# Side-chain swaps in a minibinder against bacterial uridine kinase

The target was a bacterial uridine kinase.

Target sequence: MTAVQSLLQHIAESTRIVAIDGRSASGKTTIASEMADVLGATIIHMDDFFLPLPLRTEARYREAGGNVHYERFIEEVLPGLENHEVFYYHRFDCSKMAYADELVRVDASRLVVVEGAYSLSPCFGHYYDFSVFMDIEAEEQMRRIVKRNGEERAEAFKTRWIPLEEAYFTATETAKRADLILDGAML

Starting binder sequence: SFYDNLSLSELEELRAEGKEQYEEYREILERRGASPEAFAALESSYEAFMEEIEEAMEEAEEQQ

The two are predicted to dock like this:
């Protein structure tokens, strides 16, 4: 049984919003993409809410879950999800370090998958109907990151991004709160 | 600090990029008719960002 098949057995026909949080390189994007393919789900990527530079202060990084532009997610995404409507949000493009010119259209009348670290942040409230935590062993996690991003960029994950994620997972008990925990090694 | 191992030129780049991103998000808030509280929060964060990066730049200059 694949990880996607396991997930699909746990969601109800009435499920409208699935949130997928978890460790970097654990396969969150892969699961979300398969759900989109199988169920016609729309995907919201938390990477579109990458923390822009003017918010990157020491105080912000001390917050559990501060490494995401959660203000913009709350303002631009949550109302449309609650009302199951078509809405638009601004995307921050990490490759250009700038906001993208085009808005992202979301049709929340369809099944929506929100995927990425911080998707289960308590500051968003319980906006989802079903939640997943994607886990992965630390050694395998780093191996995948090196393969995906190269050794130079993997250093930033090791010294910066992963520690911020782990502090958030610990402080908010993210995995314990999820409805389902999946092992990314099954991908 | 977060900025500790950056050169002066890298810090100058970050300062310029931070200003651009601040201006872009401020424009988004204006177009959405955001509350005074949202603007105040952005301004406060930007002031803190500028203070942190300028302190790092002063340290980088002193080490030359």
């Amino acid at each position: 049984m694949t990880a996607v098949q396991s997930l699909l057995q746990h969601i109800a026909e009435s499920t409208r919003i699935v949130a997928i949080d978890g460790r970097s390189a654990s396969g969150k994007t892969t699961i979300a993409s398969e759900m989109a393919d199988v169920l016609g789900a729309t995907i919201i990527h938390m990477d579109d809410f990458f923390l822009p530079l003017p918010l990157r202060t020491e105080a912000r990084y001390r917050e559990a879950g501060g490494n995401v532009h959660y203000e913009r997610f709350i303002e631009e995404v949550l109302p449309g999800l609650e009302n199951h409507e078509v809405f638009y949000y601004h995307r921050f493009d990490c490759s250009k370090m700038a906001y993208a010119d085009e808005l992202v259209r979301v049709d929340a009348s369809r099944l929506v998958v929100v995927e990425g670290a911080y998707s289960l942040s308590p500051c968003f409230g319980h906006y989802y109907d079903f939640s997943v935590f994607m886990d992965i062993e630390a050694e395998e996690q780093m191996r995948r990151i090196v393969k995906r991003n190269g050794e130079e960029r993997a250093e930033a994950f090791k010294t910066r991004w992963i520690p911020l994620e782990e502090a958030y997972f610990t402080a908010t008990e993210t995995a314990k709160r999820a409805d389902l925990i999946l092992d990314g090694a099954m991908l | 600090s977060f900025y500790d191992n950056l050169s002066l030129s890298e810090l100058e780049e970050l300062r310029a990029e931070g200003k651009e991103q601040y201006e872009e998000y401020r424009e988004i808030l204006e177009r959405r008719g955001a509350s005074p509280e949202a603007f105040a929060a952005l301004e406060s964060s930007y002031e803190a960002f500028m203070e942190e990066i300028e302190e790092a730049m002063e340290e980088a200059e002193e080490q030359q």

All structures and binding outcomes described here were predicted by computation, and none should be taken as a laboratory result.

## Trial 1: E17->K/E24->Q

The swaps E17->K/E24->Q, both in the binder's first helix, ranked better than the starting design. Binder E24 had rested against target Y99, and glutamine kept that contact while adding a hydrogen bond to the Y99 backbone. Unlike a charged glutamate, an amide can donate a hydrogen bond as well as accept one. Binder K17 only grazed target L53, K96 and M97. The new bond was a plausible source of the gain, although the swaps were not tested apart. Both entered the running best.

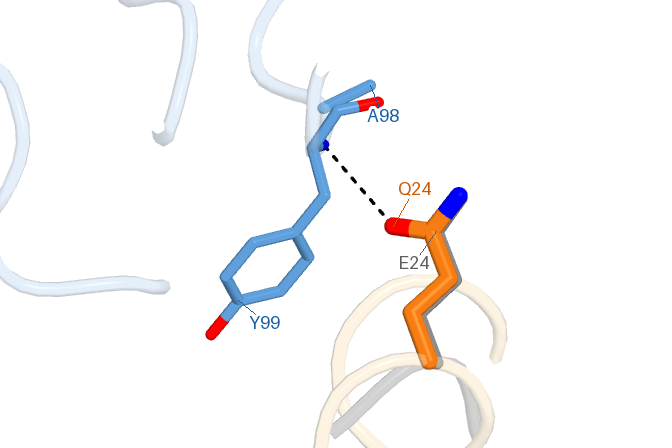
E24->Q beside target A98 and Y99, with the old side chain in gray, the new one in orange and target residues in blue. These views use one predicted model apiece and draw its polar contacts as dashes; a bond that most other predictions lack is treated as absent in the text.

## Trial 2: I28->L/L29->Q

With I28->L/L29->Q, further along the first helix, the design ranked about level with the running best. Leucine lay against target H90 and Y99 as isoleucine had, suggesting that either isomer could cover these rings. Binder position 29 hardly reached target E75 before or after. Neither swap was kept.

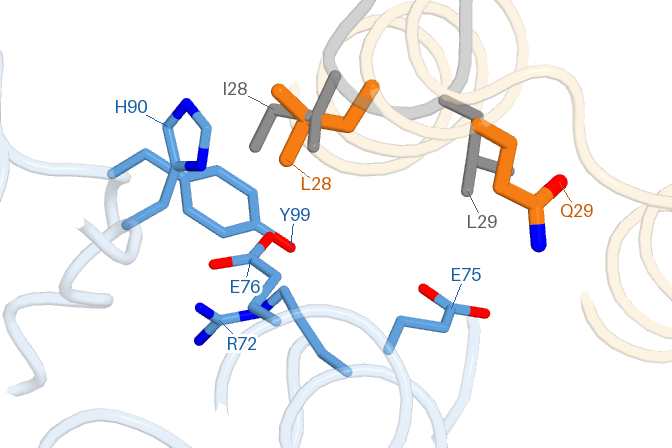
I28->L/L29->Q near target R72, E75, E76, H90 and Y99.

## Trial 3: Y3->W/G18->A

Y3->W/G18->A ranked better. In the first helix, binder G18 had only skimmed target L53 and P54, whereas alanine's methyl group settled against L53. Alanine also favors a helix more than glycine does, so it may have helped in two ways. In the binder's opening loop, W3 brushed target R56 as lightly as tyrosine had. The contacts pointed toward A18 without isolating it, and both swaps were carried forward.

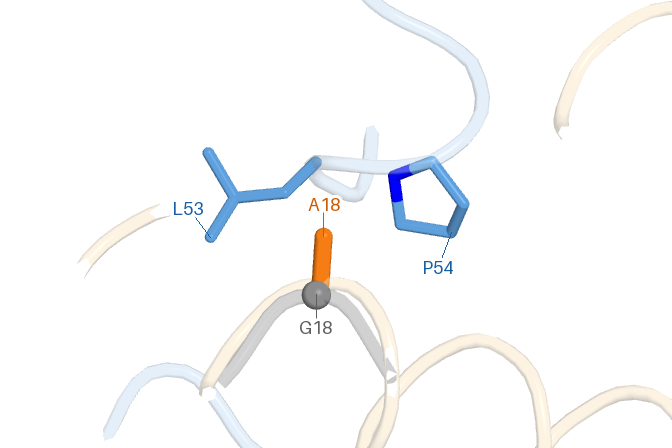
G18->A next to target L53 and P54.

## Trial 4: I28->T/F49->N

The pair I28->T/F49->N ranked far worse. Binder I28 had covered target H90 and Y99, while F49, in the second helix, had leaned on target L53 and P54. The variant could not be placed reliably on the target, so its contacts were unknown. Putting smaller, polar side chains at two hydrophobic contacts probably removed too much support. The running best stayed unchanged.

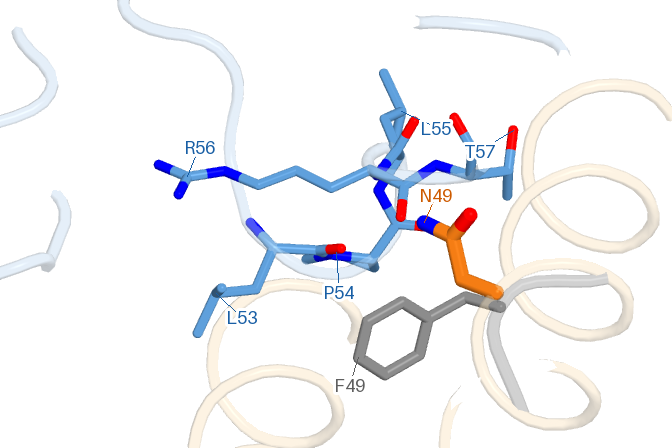
F49->N near target L53, P54, L55, R56 and T57, with the variant overlaid on the earlier design's pose.

## Trial 5: F2->H/I28->V/A48->L

F2->H/I28->V/A48->L ranked far worse and was discarded. In the opening loop, binder F2 had touched target R160. Histidine hydrogen-bonded to R160 and the backbone of target R56, and also met T57 and Y61. Binder L48, in the second helix, pressed on target T57, which alanine had scarcely reached. However, the shorter V28 held target H90 but not Y99, and binder Q24 lost its bond to the Y99 backbone. Losses around Y99 may have outweighed the additions, a reminder that new hydrogen bonds need not improve a design.

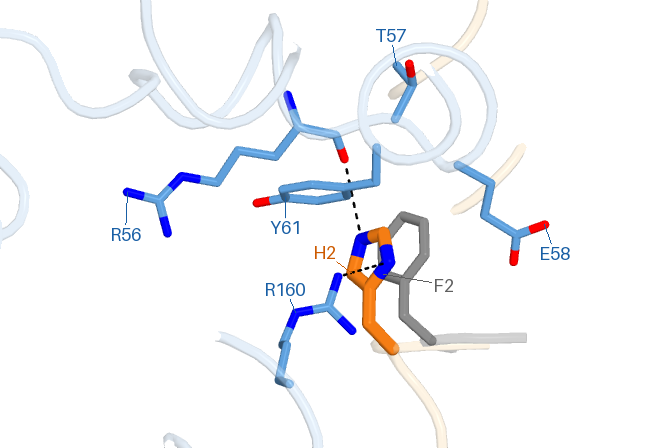
F2->H among target R56, T57, E58, Y61 and R160.

## Trial 6: Y25->E/I28->V/R32->K

Three first-helix swaps, Y25->E/I28->V/R32->K, ranked worse and were dropped. Binder Y25 had spread across target H69, R72 and Y99 and hydrogen-bonded to E75. Glutamate instead touched target P52 and bonded to Y99. Binder V28 made no lasting contact, and K32 kept arginine's salt bridge to target E75 but not the one to E76. Binder Q24 also came away from Y99. This whole stretch seemed to loosen, and no single swap could be blamed.

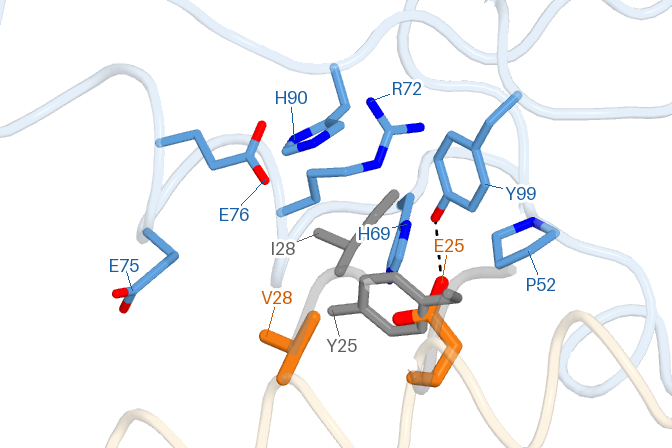
Y25->E/I28->V with target P52, H69, R72, E75, E76, H90 and Y99.

## Trial 7: F2->Y/A48->Q

The ranking barely moved with F2->Y/A48->Q. Binder Y2 lay on target E58 and Y61 instead of R160, and Q48 reached target T57 more fully than alanine had. Exchanging one surface contact for another and adding a polar touch apparently brought no net benefit. The running best stood.

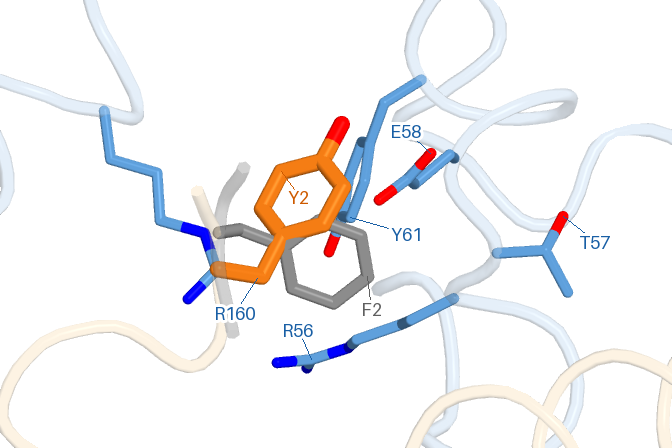
F2->Y alongside target R56, T57, E58, Y61 and R160.

## Trial 8: A18->M/Q21->I/S45->A

The design carrying A18->M/Q21->I/S45->A ranked far worse. Binder Q21, in the first helix, had nestled against target P52, L53, P54 and F92 while hydrogen-bonding to the backbones of L53 and M97. Isoleucine retained much of the packing, but its hydrocarbon side chain could not make those bonds. The bulkier binder M18 met target P54 instead of L53, and binder L14 and Y22 lost their contacts with L53 and P54, respectively. In the second helix, A45 touched target R56 and T57 as well as serine's partner, L55. Unsatisfied backbone groups and crowding were both plausible causes, and nothing was retained.

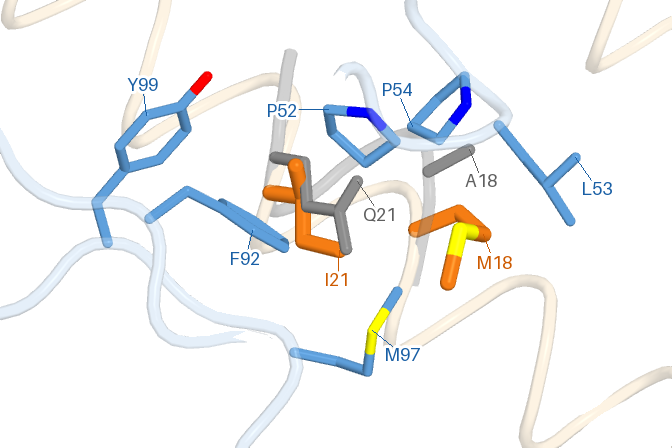
Q21->I/A18->M beside target P52, L53, P54, F92, M97 and Y99.

## Trial 9: Q21->N/A48->Q

Q21->N/A48->Q ranked much the same as the running best and was not adopted. Although shorter than glutamine, binder N21 still bonded to the backbones of target L53 and M97 and lay against P52, P54 and F92. Binder Q48 again met target T57. Set beside the isoleucine variant, this suggested that the amide mattered more than the exact length at position 21.

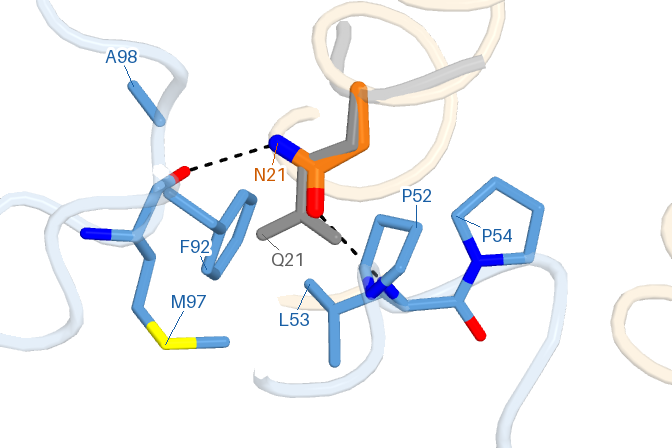
Q21->N among target P52, L53, P54, F92, M97 and A98.

## Trial 10: S45->I/E52->Q

In the second helix, S45->I/E52->Q ranked far worse and was set aside. Binder I45 touched target L55, just as serine had. Binder E52 had rested on target T57 and E58 and hydrogen-bonded to the E58 backbone, but glutamine held no stable contact. Removing a negative charge near E58 might have looked helpful, yet a carboxylate is a good acceptor for a backbone NH, and that role may have outweighed the repulsion. The extra bulk at position 45 could also have contributed.

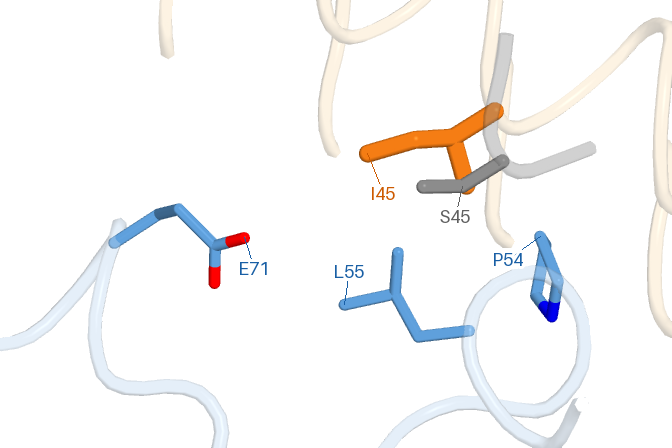
S45->I near target P54, L55 and E71.

## Trial 11: Q24->L/E52->S

Q24->L/E52->S ranked far worse, leaving the running best in place. Binder L24 lay against target H90 and Y99 but gave up glutamine's backbone bond, and binder Y25 and I28 lost touch with Y99. The short S52 let go of target T57 and E58. Both replacements of binder E52 had now lost these contacts and fared badly, which suggested a real role for the glutamate, though neither was tested alone.

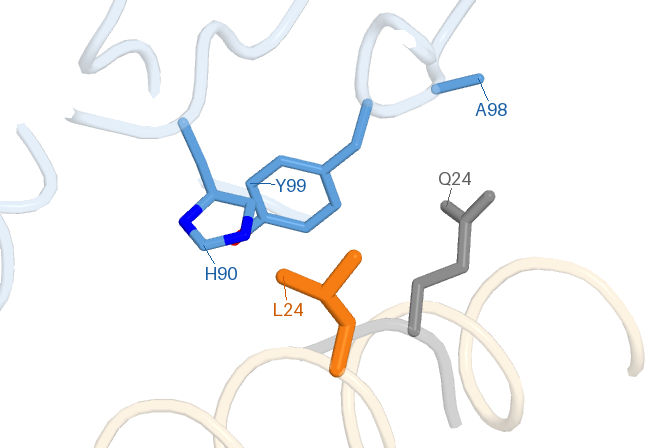
Q24->L next to target H90, A98 and Y99.

## Trial 12: F2->I/L6->Y/L14->Y

With F2->I/L6->Y/L14->Y, the design ranked better. Where binder F2 had touched target R160, isoleucine fitted against R56, T57 and Y61, and its own backbone hydrogen-bonded to target E58. In the same loop, binder L6 had made no consistent contact, but the longer tyrosine formed a hydrogen bond with R160. Binder Y14, in the first helix, stayed on target L53 as leucine had. The loop's wider hold on the target may have explained the gain. All three swaps joined the running best.

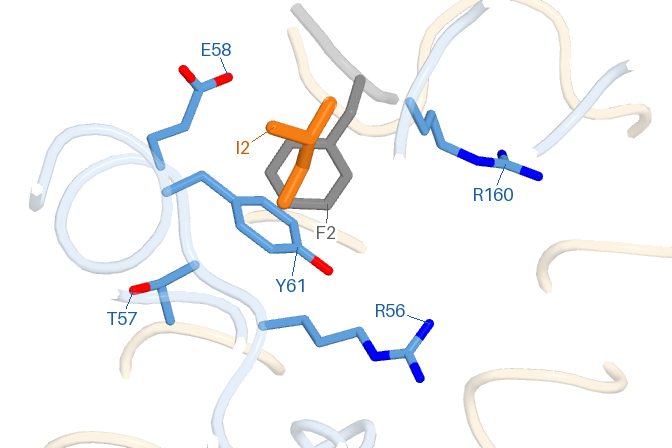
F2->I with target R56, T57, E58, Y61 and R160.

## Trial 13: I2->L/Y25->D

I2->L/Y25->D ranked about even with the running best and was not kept. Binder L2 touched target T57, E58 and Y61, without isoleucine's R56 contact or backbone bond. Binder D25 gave up target H69 and R72 but stayed on Y99 and hydrogen-bonded to it. Elsewhere, binder Y6 lost its bond to target R160, while binder K17 and S45 gained bonds to the backbones of target K96 and P54, respectively. These changes may have balanced out, and a ring at position 25 was evidently not essential.

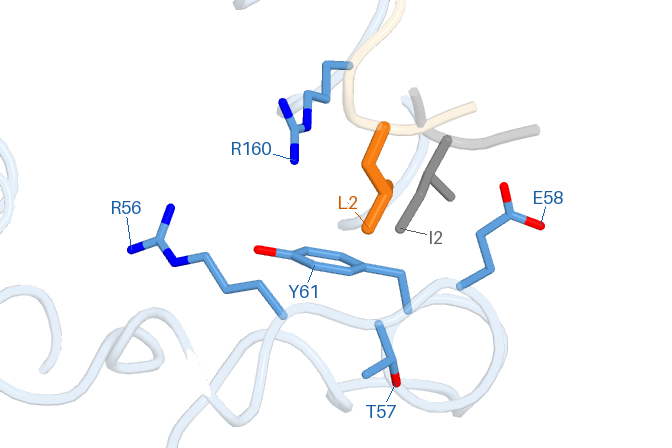
I2->L beside target R56, T57, E58, Y61 and R160.

## Trial 14: Y6->W/Y22->F

The swaps Y6->W/Y22->F ranked worse and were dropped. Binder W6 lost tyrosine's hydrogen bond to target R160 and found no regular partner. In the first helix, F22 still sat on target P54, but binder S45 and F49 lost contact with target L55 and L53, respectively. Each swap removed a hydroxyl, and either could have mattered, especially as the previous trial had lost the R160 bond without a net cost.

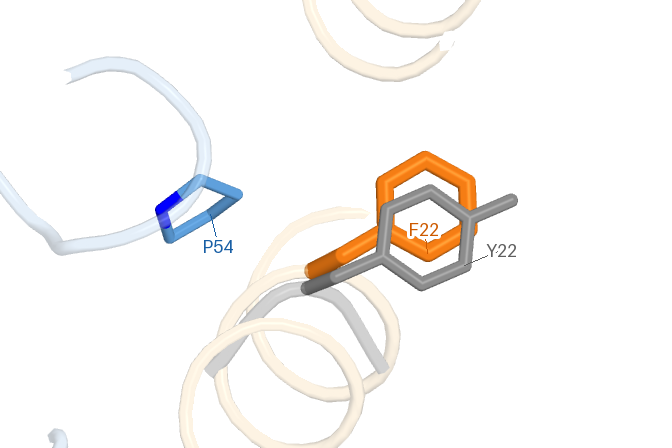
Y22->F against target P54.

## Trial 15: Y25->H/F49->H

Y25->H/F49->H ranked far worse, and no dependable bound arrangement emerged. Binder Y25 had covered target H69, R72 and Y99, and binder F49 had covered L53 and P54. Histidine offered a smaller, more polar ring at each site. Because aspartate had been tolerated at position 25, while both variants lacking F49 lost a reliable pose, position 49 was the likelier cause. Neither swap was carried forward.

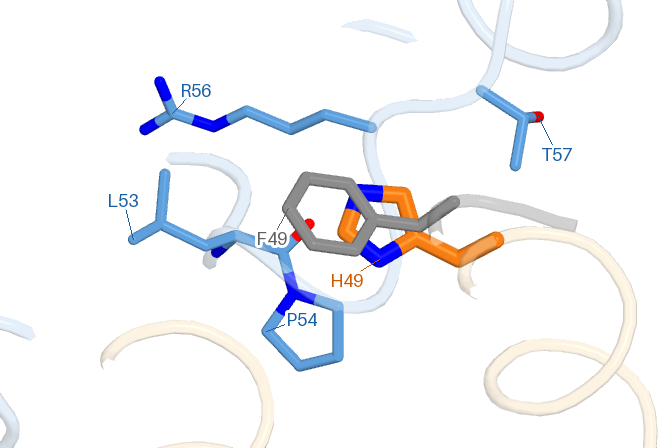
Y25->H/F49->H's second swap, F49->H, near target L53, P54, R56 and T57.

## The final design

The overall best came from trial 12 and carried F2->I/Y3->W/L6->Y/L14->Y/E17->K/G18->A/E24->Q. It ranked far better than the starting design, and its interface was predicted with confidence.

Final binder sequence: SIWDNYSLSELEEYRAKAKEQYEQYREILERRGASPEAFAALESSYEAFMEEIEEAMEEAEEQQ

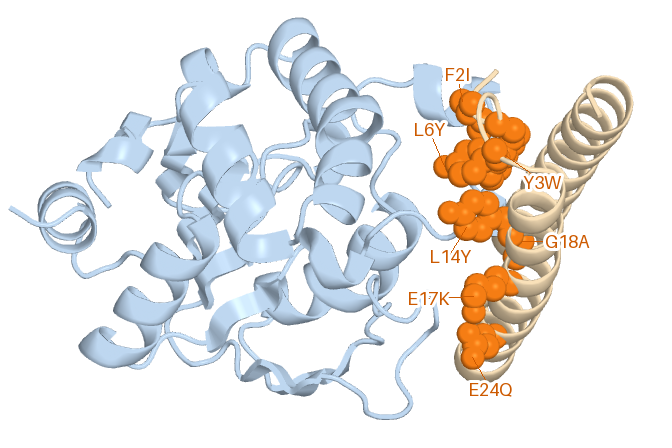
The final complex, with the target in pale blue, the binder in pale orange and side chains that differ from the start as orange spheres.

## What this target wants from a binder

The predictions favored hydrophobic cover for target L53 and P54, supplied by binder Y14, A18, Y22, Y46 and F49, with a small side chain at position 18. Isoleucine or leucine at binder position 28 suited target H90 and Y99.

They also favored polar groups that met the target's backbone: an amide at binder position 21 for L53 and M97, Q24 for Y99, and E52 for E58. At the edges, binder I2 lay along target R56, T57 and Y61, binder Y6 reached R160, and binder R32 paired with E75. Binder positions 25, 29 and 48 tolerated some substitutions without a gain.

The changes to avoid, by these predictions, were polar replacements for binder F49, smaller side chains at position 28, hydrocarbons at 21 or 24, and loss of E52. Each appeared only alongside other swaps, so these cautions remained inferences.